# Mutations in a minibinder against a molybdate transport system regulatory protein

The target was the molybdate transport system regulatory protein from Rhodospirillales.

Target sequence: MSSEETLNLQLRLKIRLENGTIGPGKIALLEHVEKEGSISAAGRALGVPFRRAWLLIETLNQALGRPVVQTTQGGRSGGGAKLTPLGARVVALYRGAQAQTDALRVELRESLARALDAPDS

Starting binder sequence: DEEEEEEEEDEELEELIELLEELDKRLERLEKSGDEEEIRKVEKEMAKLGKILVKEFPDRLEEYDDFDD

The two are predicted to dock like this:
């Protein structure tokens, strides 16, 4: 079929730290915590049960050495939560880096296409 | 011995996940009833088990990093 389908190149930004990683799933979860106001609601928005959402957040806390989510005293429903200032900054840094990665993906696809068209000598 | 050790870690990991899944189911039922004291107790227990899981099996949780949103 077309060579464009063969070169459906994707990049996935994953930041590896000494004690863990920061990836797109964890960042999406944090964004939903801020929008939804609780970890369980954020998990439901992403189709992730509470235990998994909580574990993803805890792996971020361990990787960064500081909490990225804090509980709120809203009192209306148990388990209220929002991002800490660190959590909000991490989301912003990741999304900024991902935007640059998206631009790089376009250049890499063109470069790879040229490499595939080059003769083996 | 490394293969035996990996199998023991898989069993411990599965046991912790099963406990967390049971607490997840209990939490779902409690959210419907609105029993806030029991919800907090379950959340505390989940936090204790979750911290053990992250501390003891950090390399086995990378699968949770890479899900599509």
């Amino acid at each position: 079929m077309s060579s464009e389908e063969t070169l459906n190149l994707q990049l996935r930004l994953k930041i590896r730290l000494e004690n863990g990683t920061i990836g797109p799933g964890k960042i999406a979860l944090l964004e939903h915590v801020e929008k939804e106001g609780s970890i369980s609601a954020a998990g439901r928005a992403l189709g992730v049960p509470f235990r998994r959402a909580w574990l993803l957040i805890e792996t971020l806390n361990q990787a960064l050495g500081r909490p990225v989510v804090q509980t709120t005293q809203g009192g209306r429903s148990g388990g209220g939560a929002k991002l800490t200032p660190l959590g909000a900054r991490v989301v912003a840094l990741y999304r900024g880096a991902q935007a640059q990665t998206d631009a790089l993906r376009v250049e890499l696809r063109e470069s790879l296409a040229r490499a595939l068209d080059a003769p083996d000598s | 011995d490394e293969e035996e050790e990996e199998e023991e870690e898989d069993e411990e990991l599965e046991e912790l996940i099963e406990l967390l899944e049971e607490l997840d189911k209990r939490l779902e039922r409690l959210e419907k009833s609105g029993d806030e004291e029991e919800i907090r107790k379950v959340e505390k227990e989940m936090a204790k088990l979750g911290k053990i899981l992250v501390k003891e099996f950090p390399d086995r949780l990378e699968e949770y990093d890479d899900f599509d949103d």

All structures and changes in binding described here were computed, not measured.

## Round 1: L53I/D69Q

The starting binder served as the template. It had no reliably modelled position on the target, so neither L53 in its second helix nor its C-terminal D69 had assignable contacts. With L53I/D69Q installed, predicted binding was about the same. I53 lay against target L55 and Q69 against target L46, with no evident benefit, and the template was retained.

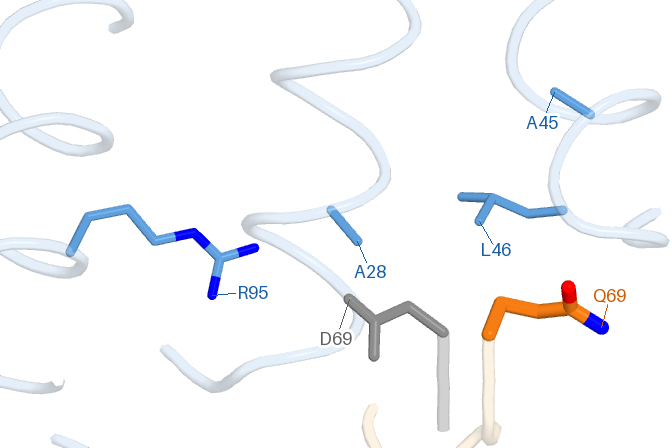
D69Q near target A28, A45, L46 and R95, with the old side chain gray, the new one orange and target residues blue. The close-ups each come from a single predicted structure, whose polar contacts are dashed; the description keeps to bonds found in a majority of the models.

## Round 2: I17T

I17, in the binder's first helix, had no defined target partner. The binder with I17T was predicted to roughly match the template. Its placement stayed uncertain with the smaller, polar side chain, and the mutation was not kept.

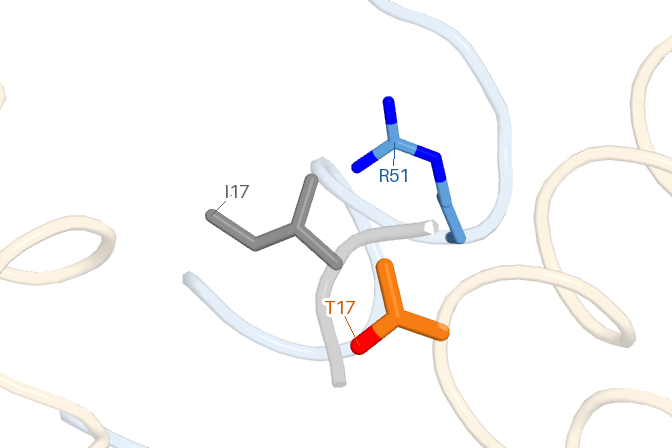
I17T near target R51.

## Round 3: L20F/D24F

Phenylalanines replaced L20 and D24, a turn apart on the first helix and both without established contacts. The computed verdict on L20F/D24F was essentially unchanged binding. The added aromatic surface did not settle the binder on the target, and the template stood.

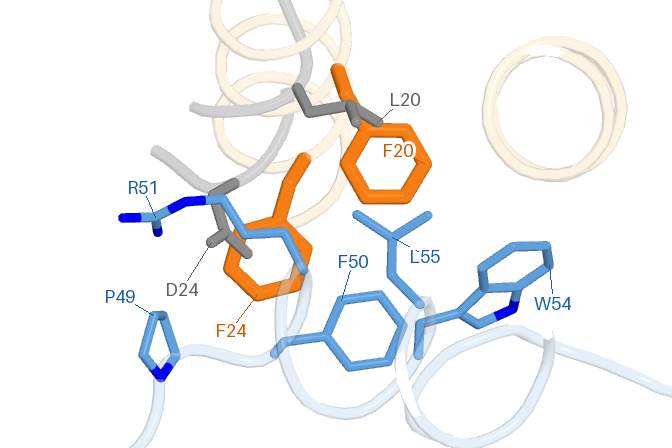
L20F/D24F near target P49, F50, R51, W54 and L55.

## Round 4: E21R

E21R reversed a first-helix charge that had no identifiable partner. The mutation had no appreciable effect on predicted binding and was dropped. No dependable arrangement emerged from which to judge the arginine.

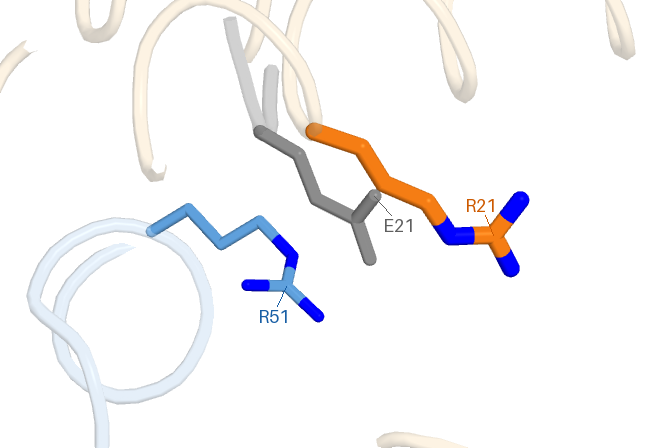
E21R near target R51.

## Round 5: I17M/L20I

I17M/L20I reshaped two hydrophobic first-helix side chains whose contacts were undefined. For this pair, modelled binding changed little. The docking remained unresolved, and neither mutation was retained.

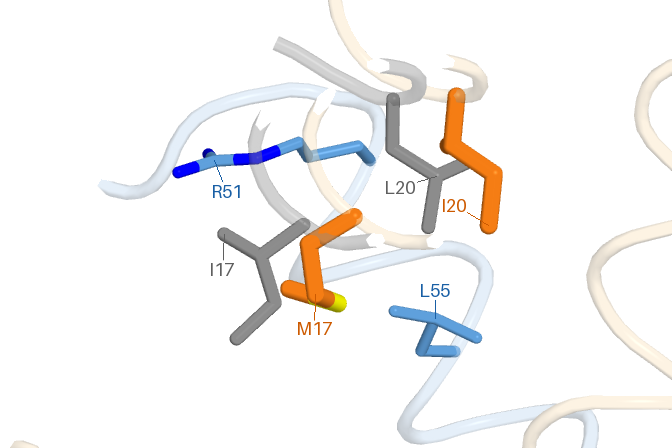
I17M/L20I near target R51 and L55.

## Round 6: D24L/D65M

Neither D24 nor D65, in the binder's C-terminal loop, had a known partner. With D24L/D65M installed, the binder was predicted to be about equivalent to the template. L24 met target F50 and R51, while M65 met target L55, L56 and T59. These plausible nonpolar contacts brought no clear gain, and the pair was set aside.

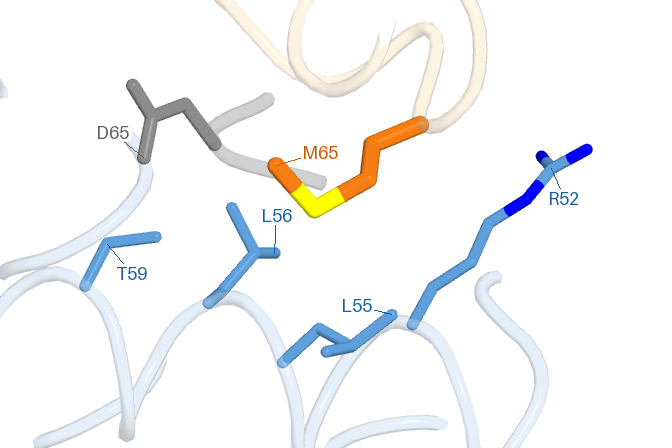
D65M near target R52, L55, L56 and T59, with the old binder superposed on the new pose.

## Round 7: L20K/V54N

Polar residues replaced L20 and second-helix V54, neither of which had assignable contacts. The binder with L20K/V54N underperformed the template in the prediction and was discarded. Its position was still uncertain; the loss of hydrophobic surface may have been responsible.

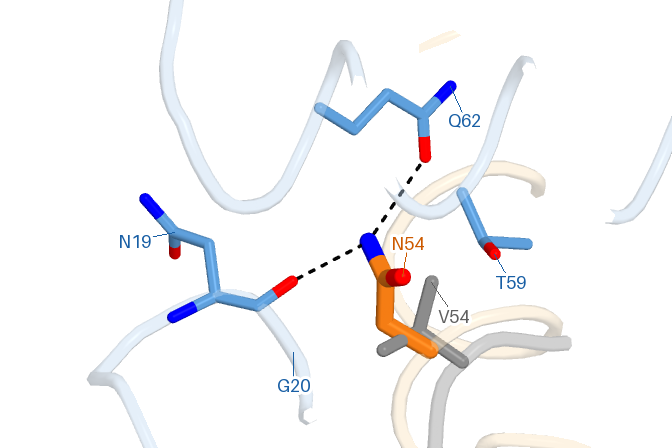
V54N near target N19, G20, T59 and Q62, with the old binder superposed on the new pose.

## Round 8: E21Q/L61I

E21Q removed a charge, and L61I moved a side-chain branch in the third helix; neither original residue had a defined partner. The computed verdict was reduced binding, and the template was kept. No reliable contacts were available to explain the decline.

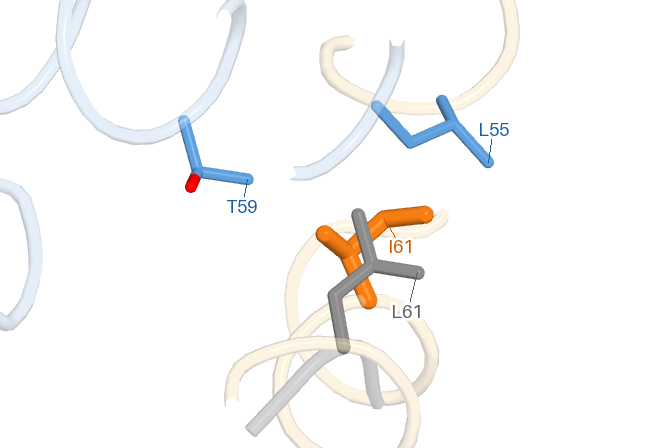
L61I near target L55 and T59.

## Round 9: L20F/G50Q

Both L20 and second-helix G50, still without established contacts, were enlarged. L20F/G50Q weakened predicted binding and was rejected. The binder again lacked a settled position. L20F had been tolerated alongside D24F, which cast some suspicion on glutamine at 50 without isolating it.

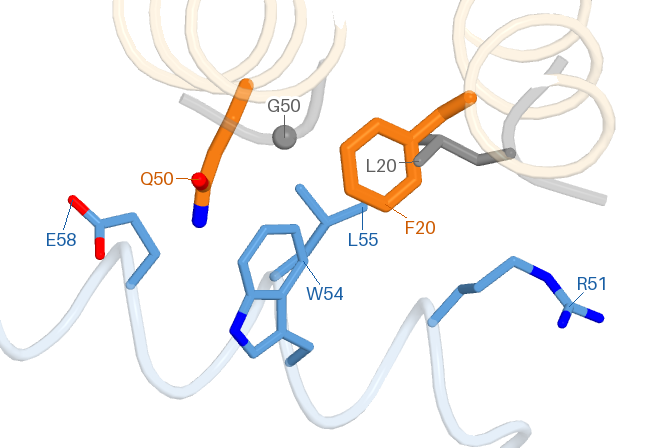
L20F/G50Q near target R51, W54, L55 and E58.

## Round 10: D65E

D65E lengthened an acidic loop residue with no assignable partner. This mutation made little difference to modelled binding and was not adopted. E65 only grazed target K14, T21 and K26, apparently too lightly to matter.

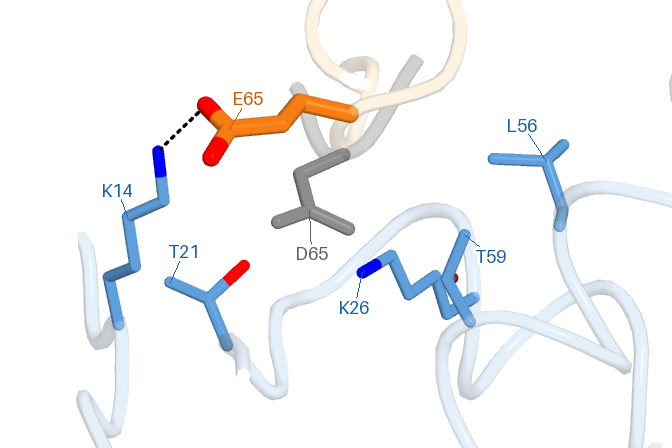
D65E near target K14, T21, K26, L56 and T59.

## Round 11: D65L/D68M

Hydrophobic residues replaced loop aspartates D65 and D68, whose contacts were undefined. With D65L/D68M installed, the binder was predicted to be superior, and it became the template. L65 rested on target L55 and L56, and M68 on target G25. Covering the leucine pair probably helped anchor the tail. However, M65 had reached the same patch without a gain in round 6, and neither mutation was tested alone.

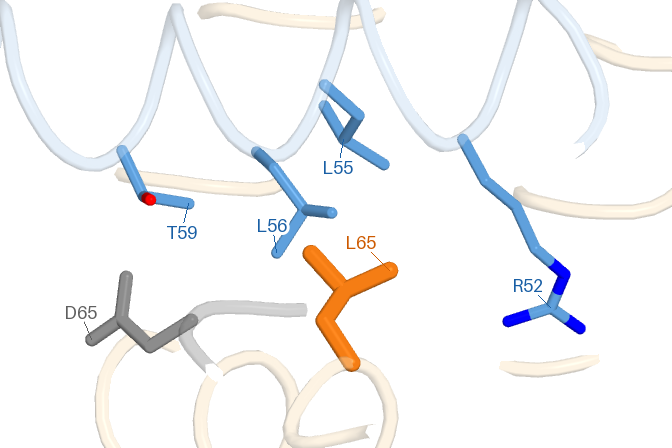
D65L near target R52, L55, L56 and T59, with the old binder superposed on the new pose.

## Round 12: L20E/E62Y

In the new template, L20 packed against target R51 and L55. Third-helix E62 hydrogen-bonded to target T21 and formed a salt bridge with target K26. The binder with L20E/E62Y fell far short of the template in predicted binding and was discarded. It could no longer be placed reliably. Putting a charge against a leucine and removing an ion pair could each have contributed.

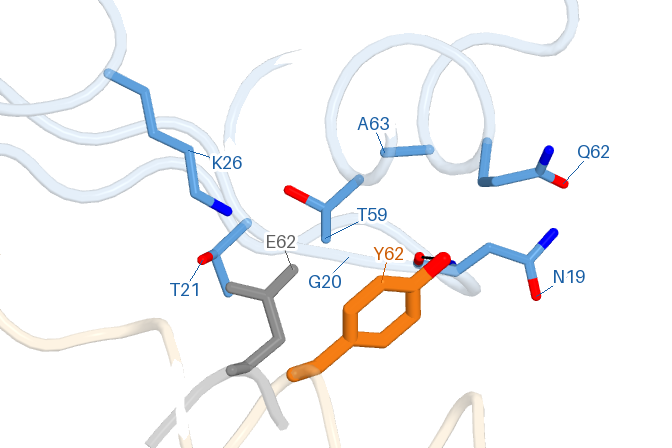
E62Y near target N19, G20, T21, K26, T59, Q62 and A63.

## Round 13: E28R/M46L

First-helix E28 made no persistent target contact, while second-helix M46 lay against target R51. The computed verdict on E28R/M46L was reduced binding, so the template stood. R28 found no steady partner, and L46 still touched R51. Binder K51 gained a salt bridge with target E58, and binder D69 gained contacts with target R12 and G23. These changes did not explain the decline.

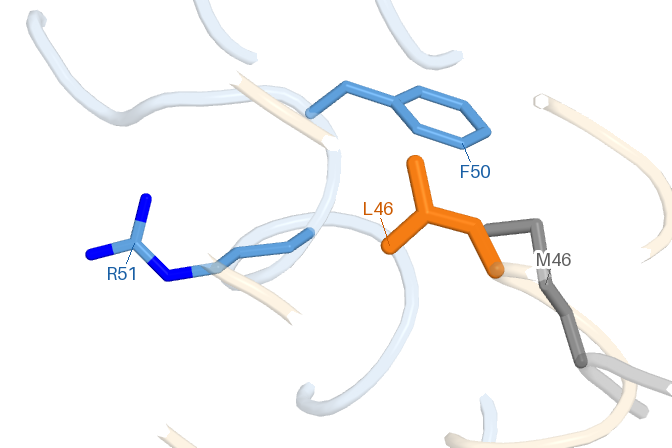
M46L near target F50 and R51.

## Round 14: E36A/G50A

In the second helix, E36 had no lasting target contact, and G50 only brushed target W54, L55 and E58. E36A/G50A improved predicted binding and was carried forward. A50 packed against target L55, while A36 just reached target G78. Binder D24 gained a hydrogen bond to the backbone of target R51. Binder E28 and I39 met target F50 and G78, respectively, although binder F67 left target V48. Alanine at 50 may have filled a small gap and steadied the helix, but its effect was not separated from that of E36A.

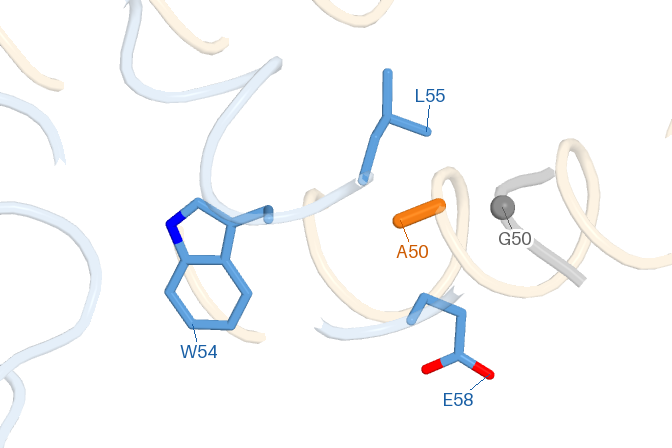
G50A near target W54, L55 and E58.

## Round 15: E43N

Second-helix E43 hydrogen-bonded to target S40 and lay against target W54. This single mutation greatly helped modelled binding and entered the template. N43 packed on target F50 and hydrogen-bonded to W54. Binder E31 took over the bond to S40, binder R40 formed a backbone-to-backbone hydrogen bond with target G78, and binder V42 met F50 as binder E28 left it. The shorter, neutral amide probably suited this aromatic surface better than a carboxylate, letting neighboring residues settle around it.

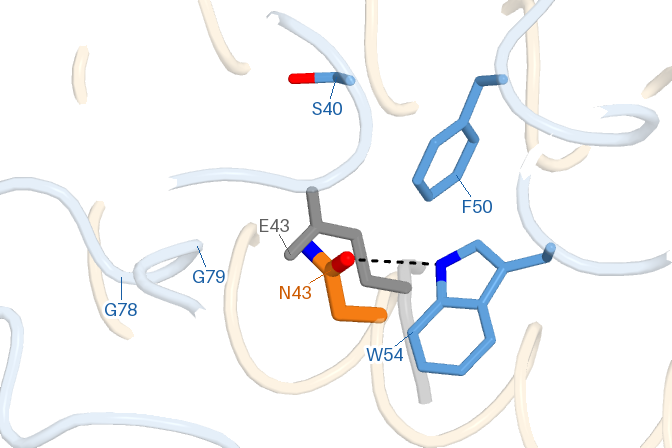
E43N near target S40, F50, W54, G78 and G79.

## Round 16: A50R/D69L

A50 packed against target W54, L55 and E58. D69 hydrogen-bonded through its backbone to target R12, bonded to the backbone of target G23, G25 and K26, and lay against G23, P24 and K26. With A50R/D69L installed, the binder was predicted to be far inferior, and the template was retained.

The binder shifted, L69 had no stable contact, and R50 touched W54 and L55 but not E58. Binder D24 left target R51 for target R76, and binder E31 met target R76 and S77. Arginine may have been too large, while leucine could not reproduce aspartate's side-chain hydrogen bonds at the start of a target helix. Either could have driven the loss.

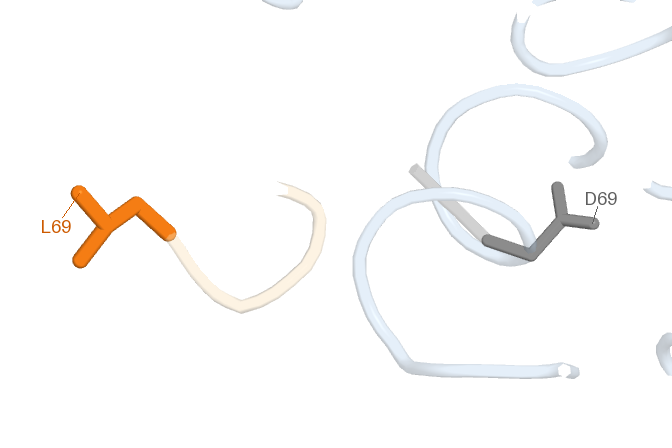
D69L, with the old binder superposed on the new pose and no target residue near enough to be drawn.

## The binder with E36A/E43N/G50A/D65L/D68M

The best design combined the mutations from rounds 11, 14 and 15. It was predicted to bind far better than the starting binder, with a confidently modelled interface.

Final binder sequence: DEEEEEEEEDEELEELIELLEELDKRLERLEKSGDAEEIRKVNKEMAKLAKILVKEFPDRLEEYLDFMD

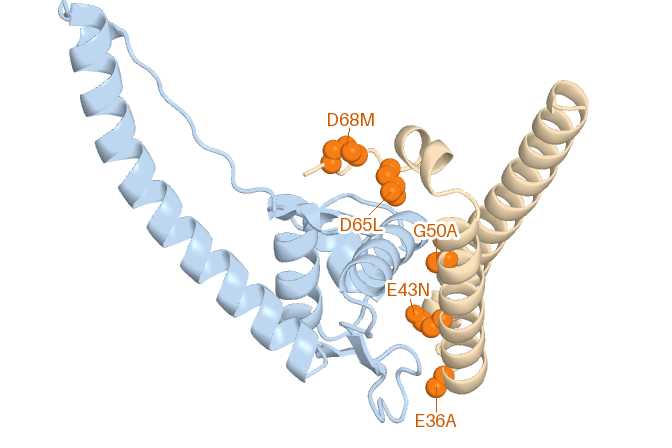
The final complex, with the target pale blue, the binder pale orange and side chains that differ from the start as orange spheres.

The predictions favored nonpolar coverage of the target helix bearing F50, W54, L55 and L56. Binder L27, V42 and M46 covered F50, A47 and A50 lay against W54, and L20, L53, L61 and L65 gathered around L55. The clearest individual preference was for a short, neutral amide at binder position 43, hydrogen-bonded to W54. Position 50 appeared to need a small side chain, with alanine the best tried.

Polar contacts surrounded this core. Acidic binder D24 and E31 paired with target R51 and R44, respectively, and binder R40 bonded to the backbone of target G75 and G78. In the tail, binder M68 bonded through its backbone to target R12, and D69 engaged the backbone at target G23, G25 and K26.

Although the evidence came from paired mutations, the predictions argued against a charge at binder position 20, a long side chain at 50, a polar residue at 54, and a hydrophobic replacement for D69 once the tail was anchored.